User: The target is a SAM domain-containing protein from Glomeraceae, possibly just one domain of it: MSEIIHYDTEELISYLRVHDDLQQLIEEDFDIIRKERITGRSFLKLTEEKLRSYGMKGGPASDLADFVESLREKLGINSR
The starting binder is a nanobody: EVQLVESGGGLVQAGGSLRLSCVASGISLEGLILAWYRQPPGNERDWVATIHHSGTAYADSVKGRFTVSRDNAKNTLYLQMNSLEPEDTATYYCWDYRNKIWGQGTLVTVSS

This is the structural model for those sequences.
């Protein structure tokens, strides 16, 4: 249906903004996604460890990693 | 050709309300991620609100006062602006993240 793997960085950020699970994210967190040029395809490969390595704080990194896992499950992509 | 045309701007007193419209032609808005941005005089363009079928989001400065919505049958994006403040004075633009298209803008002036 909506195919997140085709999103560029700004489309991805806009998609993330509208999700209640991610309400605690602030513009600083989205700026990290922008700086690292994360797209929809690369977003689906993110881990909490990678997000922290980019300088994201632990809370938002954990929330995004959980969101990625939920999205992968919804799309039928194998974990790991 | 794809076009976005904003309308509904004007002069309004502080505390008042306006509804902006953004009519699309040449493309269906259904399924797209769409946003309102605003550019205050002499400043950069700032994000205001985003809408997707999965939800909406608002900048902190407008939360509780502005509501973004869309009417797919009319191929139109709306921004309902309530409790307007002089700081809301700006040219308002709609934005299509997929096609990378801005409208021409509609000026909102909020007088004290």
């Amino acid at each position: 249906m909506s195919e997140i793997i085709h999103y560029d960085t700004e489309e991805l950020i806009s998609y993330l903004r509208v999700h209640d699970d991610l309400q605690q994210l602030i513009e600083e967190d989205f700026d990290i996604i922008r700086k690292e040029r994360i797209t929809g395809r690369s977003f689906l490969k993110l881990t909490e460890e990678k997000l922290r390595s980019y300088g994201m704080k632990g809370g938002p990194a954990s929330d995004l990693a959980d969101f990625v896992e939920s999205l992968r499950e919804k799309l039928g992509i194998n974990s790991r | 050709e794809v076009q976005l045309v904003e309308s509904g701007g004007g002069l309004v007193q502080a505390g008042g309300s306006l509804r902006l419209s953004c009519v699309a032609s040449g493309i269906s808005l259904e399924g797209l991620i769409l946003a309102w941005y605003r550019q205050p005089p002499g400043n950069e363009r700032d994000w205001v609100a985003t809408i997707h079928h999965s939800g909406t989001a608002y900048a902190d400065s407008v939360k509780g006062r502005f509501t973004v919505s869309r009417d797919n049958a009319k191929n139109t994006l709306y921004l309902q602006m309530n409790s307007l403040e002089p700081e809301d004075t700006a040219t308002y633009y709609c934005w299509d993240y997929r096609n990378k298209i801005w409208g021409q803008g509609t000026l909102v002036t909020v007088s004290s």
How does it sit?

Reply: With residues numbered sequentially along each chain, it lies against a largely helical patch. The binder's Ile33 in CDR1 rests on target Tyr7, Ser14 and Tyr15. Its framework Trp47 and CDR2 residues Thr50, His52 and Ala57 cover target Tyr15, Arg17 and Val18. In CDR3, Tyr97 lies against target Glu10, Glu11 and Ser14, hydrogen bonding to the serine, while Arg98 and Lys100 form salt bridges with target Glu11 and Asp8, respectively.

All structures and effects here are computed, and none has been confirmed by experiment.

User: What does I33L do in the binder?

Reply: Predicted binding is essentially unchanged, so the parent sequence stays. Leucine keeps target Ser14 and Tyr15 but trades Tyr7 for Glu11. Elsewhere, binder Ser54 reaches target His19 and binder Arg98 pairs with target Glu3. The shifts appear to balance out.

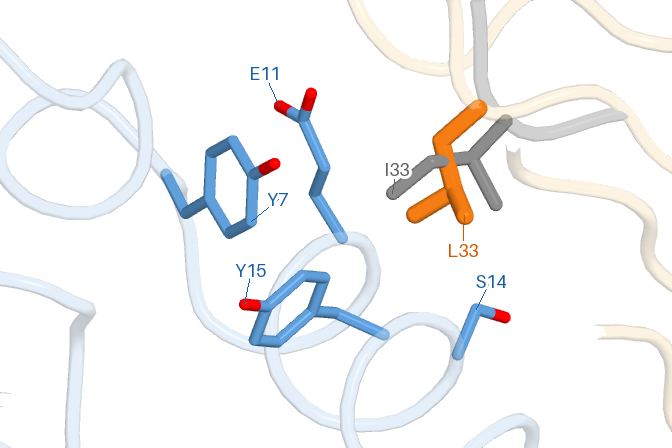
I33L beside target Tyr7, Glu11, Ser14 and Tyr15, with the old side chain gray, the new one orange and target residues blue. The close-ups each come from a single predicted structure, whose polar contacts are dashed; the text goes by what most predictions agree on, which may be fewer bonds.

User: And I33R?

Reply: It brings a large predicted loss. Isoleucine's packing on target Tyr7, Ser14 and Tyr15 gives way to a complex with no reliable arrangement. A long, charged side chain probably suits this partly aromatic surface poorly.

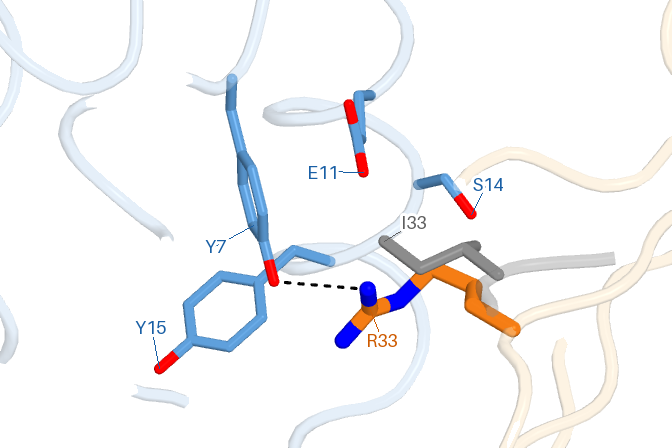
I33R with target Tyr7, Glu11, Ser14 and Tyr15.

User: What about I33F?

Reply: This variant comes out behind in the prediction. Phenylalanine touches the same target residues as isoleucine, but binder His52 loses target Tyr15. The larger ring may crowd its neighbor.

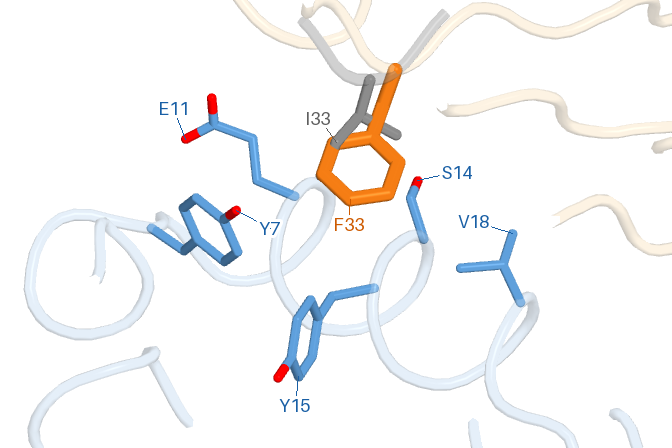
I33F amid target Tyr7, Ser14, Tyr15 and Val18.

User: How does A57L fare in CDR2?

Reply: The calculation strongly disfavors it. Alanine fits against target Arg17 and Val18, whereas with leucine the binder's placement becomes uncertain. There may be too little room for a bigger side chain.

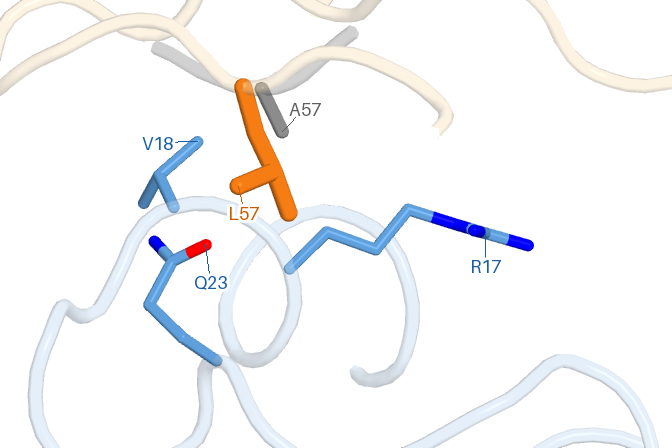
A57L near target Arg17, Val18 and Gln23.

User: And T56M, next door?

Reply: The prediction hardly moves, and threonine stays. Both side chains only graze target Val18, so methionine's extra length seems to find no use.

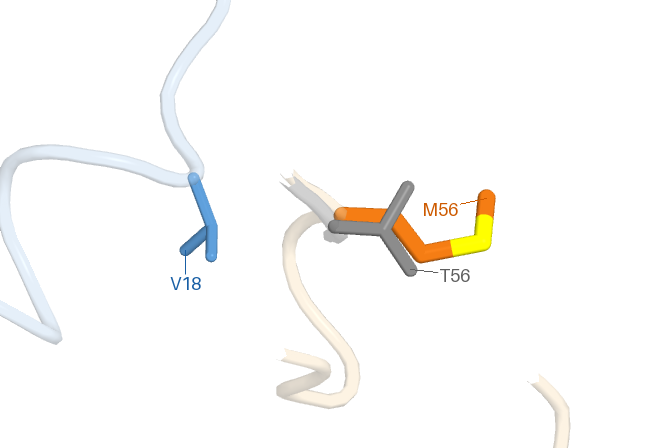
A close view of T56M and target Val18.

User: What happens with K100Y?

Reply: Predicted binding is sharply reduced. Lysine forms a salt bridge with target Asp8, and the tyrosine variant has no dependable docking arrangement. Losing the charge pair is a plausible cause, though the ring's bulk could also matter.

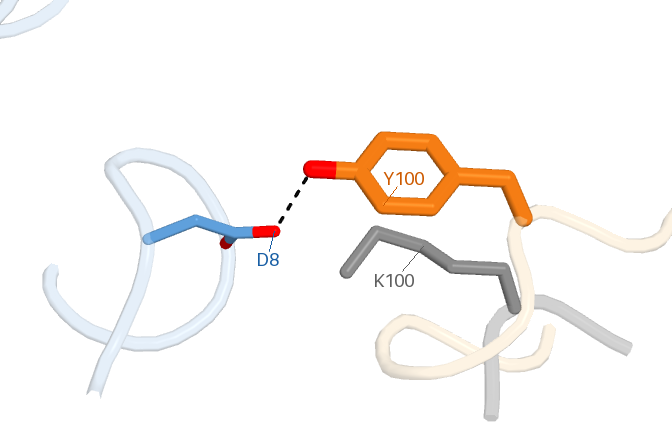
K100Y opposite target Asp8.

User: What about G55R?

Reply: The modelled interaction gets stronger, and this variant becomes the parent sequence. Glycine scarcely reaches target Val18, while arginine lies against both Val18 and His19. The benefit probably comes from covering more surface with its long side chain, since no salt bridge appears.

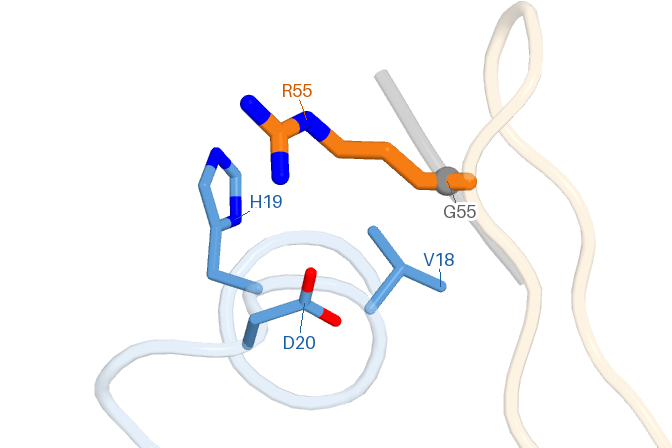
G55R alongside target Val18, His19 and Asp20.

User: And Y97G in CDR3?

Reply: It gives a predicted gain and is carried forward. In the current parent sequence, tyrosine lies on target Glu11 and Ser14. Glycine only brushes Glu11, but binder Trp95 now settles against target Glu10. Removing the ring may let the loop sit more comfortably on the helix.

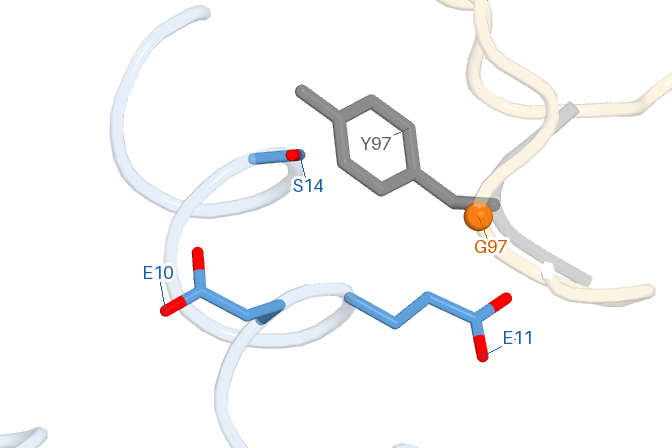
Y97G with target Glu10, Glu11 and Ser14.

User: What does H52I do?

Reply: Predicted binding stays about level, so histidine remains. The position switches from target Tyr15 to Val18. Binder Ile33 gains target Glu11 but loses Ser14 and Tyr15, and binder Arg55 leaves target His19. The packing is rearranged without an evident advantage.

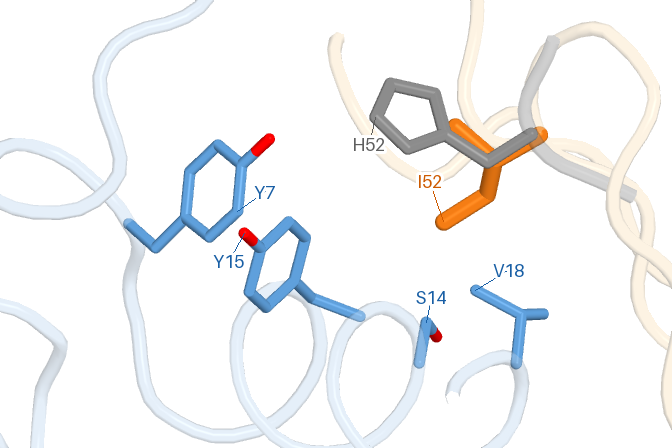
H52I among target Tyr7, Ser14, Tyr15 and Val18.

User: How about R55Y?

Reply: The modelled interaction gets much weaker. Tyrosine keeps target Val18 but lacks arginine's contact with His19. That contact also disappears with H52I at no apparent cost, so it hardly explains the drop. A rigid ring may fit poorly here.

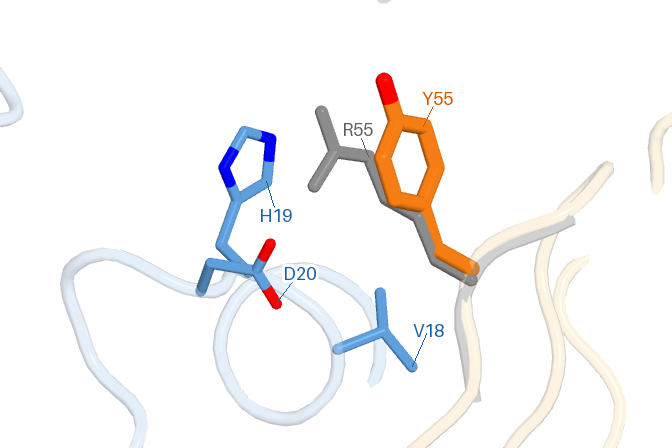
R55Y next to target Val18, His19 and Asp20.

User: And A57S?

Reply: The calculation disfavors it. Serine keeps alanine's contacts with target Arg17 and Val18 and even adds a hydrogen bond to the Arg17 backbone. That bond may not repay the cost of fitting a hydroxyl into a tight spot and stripping away its water.

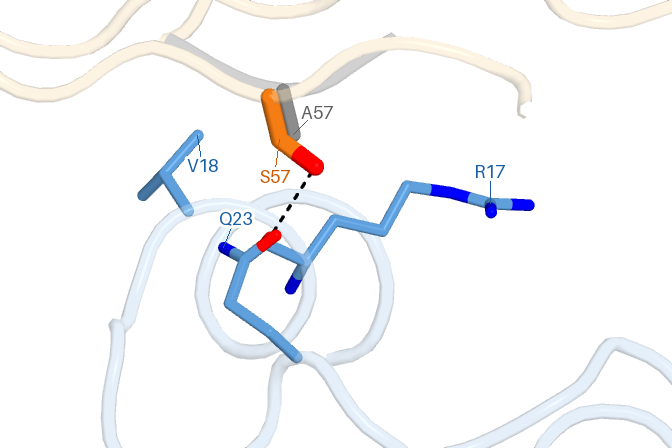
A57S facing target Arg17, Val18 and Gln23.

User: What about A57G?

Reply: Predicted binding is improved, and the mutation joins the parent sequence. Glycine only skims target Arg17 and Val18, where alanine presses against them. Together with the serine and leucine results, this suggests that the helix fits best with no side chain in its way here.

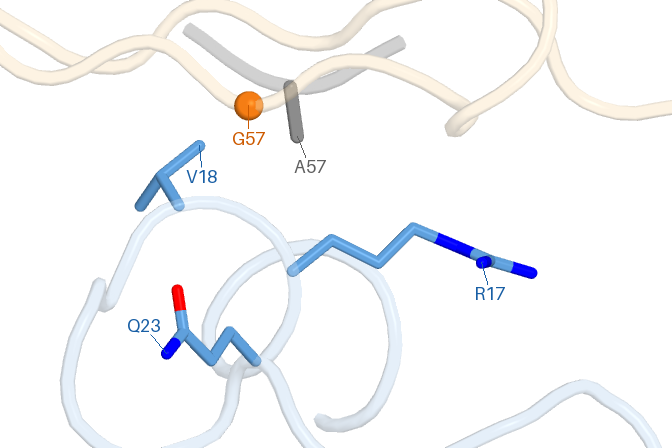
A57G by target Arg17, Val18 and Gln23.

User: What if I33R, G57T and G97Y come together?

Reply: The variant falls far behind in the prediction. No trustworthy arrangement replaces Ile33's packing on target Tyr7, Ser14 and Tyr15 or the glycines' light contacts. I33R is already damaging alone, and the other mutations add bulk where glycine is favored, but their shares cannot be separated.

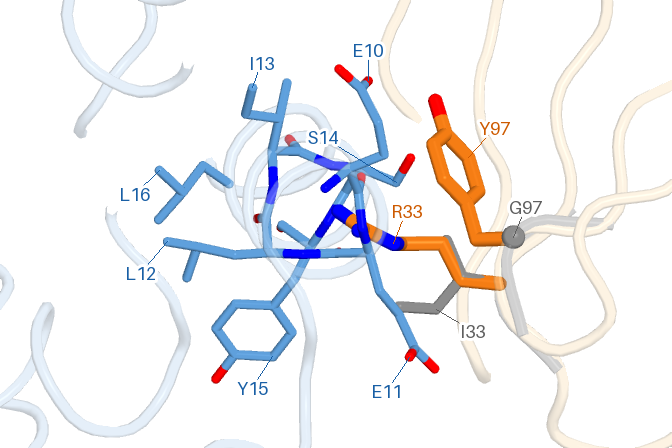
I33R and G97Y, with the variant laid onto the earlier design's pose, near target Glu10, Glu11, Ser14 and Tyr15.

User: And I51Y, H52L and R55L together?

Reply: This combination comes out ahead in the prediction and becomes the parent sequence. Leu52 spans target Ser14, Tyr15 and Val18, where histidine rests only on Tyr15. Leu55 keeps target Val18 but gives up His19, and Tyr51 makes no consistent target contact, where isoleucine grazes Val18. Binder Ile33 shifts from target Ser14 and Tyr15 to Glu11.

The leucines plausibly form a good nonpolar cover around target Val18, but no single mutation can be credited.

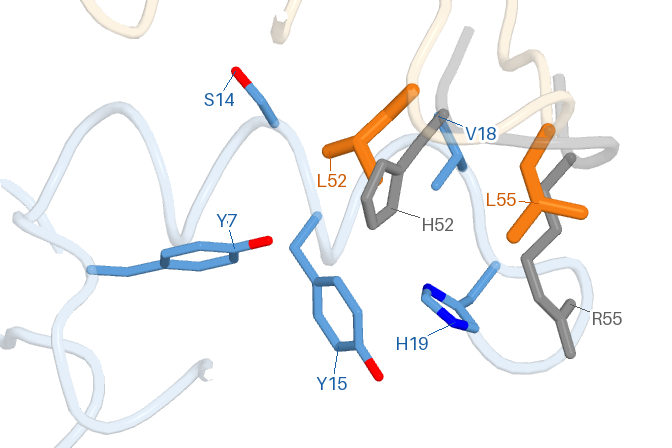
H52L and R55L around target Ser14, Tyr15, Val18 and His19.

User: What does H53Y do?

Reply: Predicted binding is reduced. Histidine lightly touches target Ser2 and Tyr7, while tyrosine hydrogen bonds to target Glu3. The contacts don't explain the loss, though a bond near an exposed chain end may be worth little.

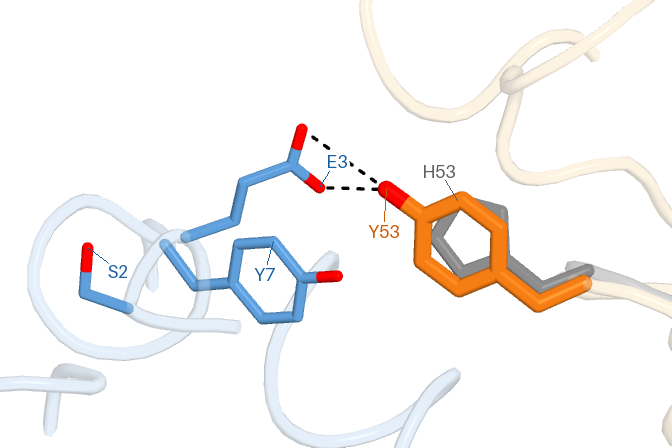
H53Y near target Ser2, Glu3 and Tyr7.

User: What about I33L in this parent sequence?

Reply: Here it causes a large predicted loss. Isoleucine now rests on target Tyr7 and Glu11, and leucine keeps only Glu11. In the starting design, leucine also loses Tyr7 but still has Ser14 and Tyr15, which may be why the same mutation is tolerated there. A substitution's effect can depend on its neighbors.

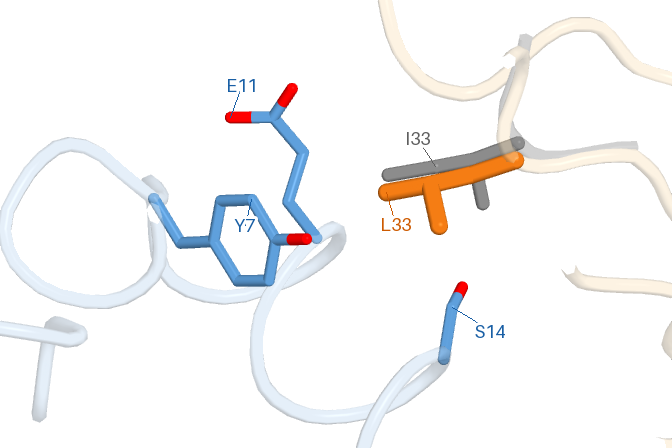
I33L with target Tyr7, Glu11 and Ser14.

User: And R98V?

Reply: The calculation shows no real difference, and arginine stays. Valine barely reaches target Glu11, giving up both the packing and the salt bridge. That charge pair seems to add little overall, perhaps because water competes for it.

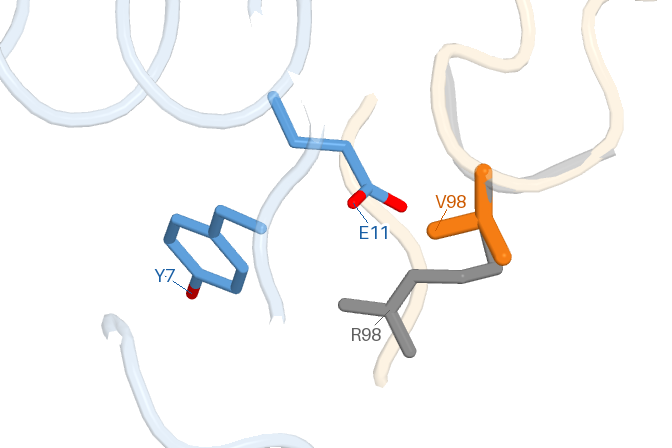
R98V beside target Tyr7 and Glu11.

User: How do L52I, L55F and G97H fare together?

Reply: They are heavily disfavored by the calculation. The leucines' cover over target Ser14, Tyr15 and Val18 and glycine's slight touch on Glu11 give way to an uncertain placement. Rings at binder positions 55 and 97 echo the less favored tyrosines there, but none of these mutations is isolated in this background.

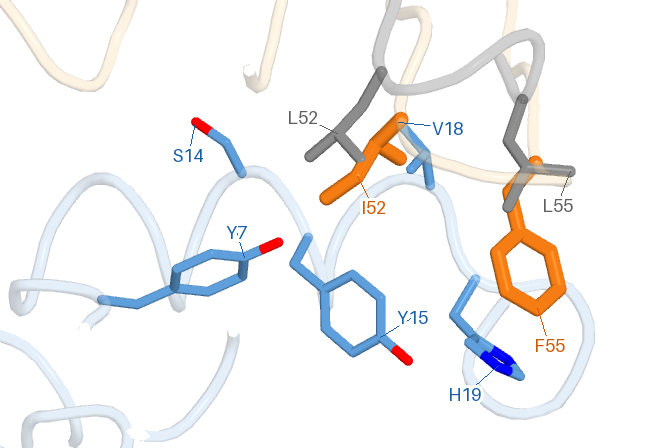
L52I and L55F with target Ser14, Tyr15, Val18 and His19.

User: Which design is best overall, and what does this target want?

Reply: The best carries I51Y, H52L, G55L, A57G and Y97G. Its predicted binding is greatly improved over the start, and its interface is modelled with confidence.

Its sequence is: EVQLVESGGGLVQAGGSLRLSCVASGISLEGLILAWYRQPPGNERDWVATYLHSLTGYADSVKGRFTVSRDNAKNTLYLQMNSLEPEDTATYYCWDGRNKIWGQGTLVTVSS

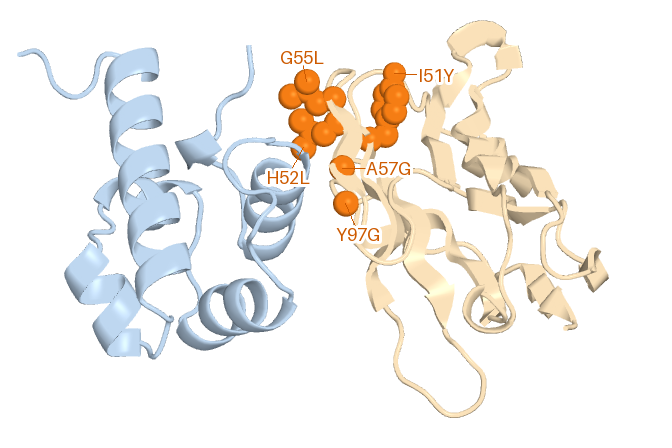
The whole final complex, with the target pale blue, the binder pale orange and side chains that differ from the start as orange spheres.

The predictions favor a close, mostly nonpolar fit along the target's helix. Binder Ile33 holds target Tyr7 and Glu11, and none of the replacements tried improves on it. Binder Leu52 covers target Ser14, Tyr15 and Val18, with Thr50 and Leu55 also on Val18, although the leucines are supported only as part of a combination with Tyr51. Binder Trp47 and Trp95 lie against target Arg17 and Glu10, but neither is varied.

Glycine is favored at binder positions 57 and 97, apparently to leave room. Lysine is favored over tyrosine at 100, opposite target Asp8, whereas position 98 can lose its charge and position 56 accepts methionine with little predicted effect.

The calculations argue against arginine or phenylalanine at binder position 33, and against leucine there once CDR2 is repacked. They also disfavor tyrosine at 53, 55 or 97 and added bulk at 57. On this surface, an extra hydrogen bond appears to be worth less than side chains of a suitable size and shape.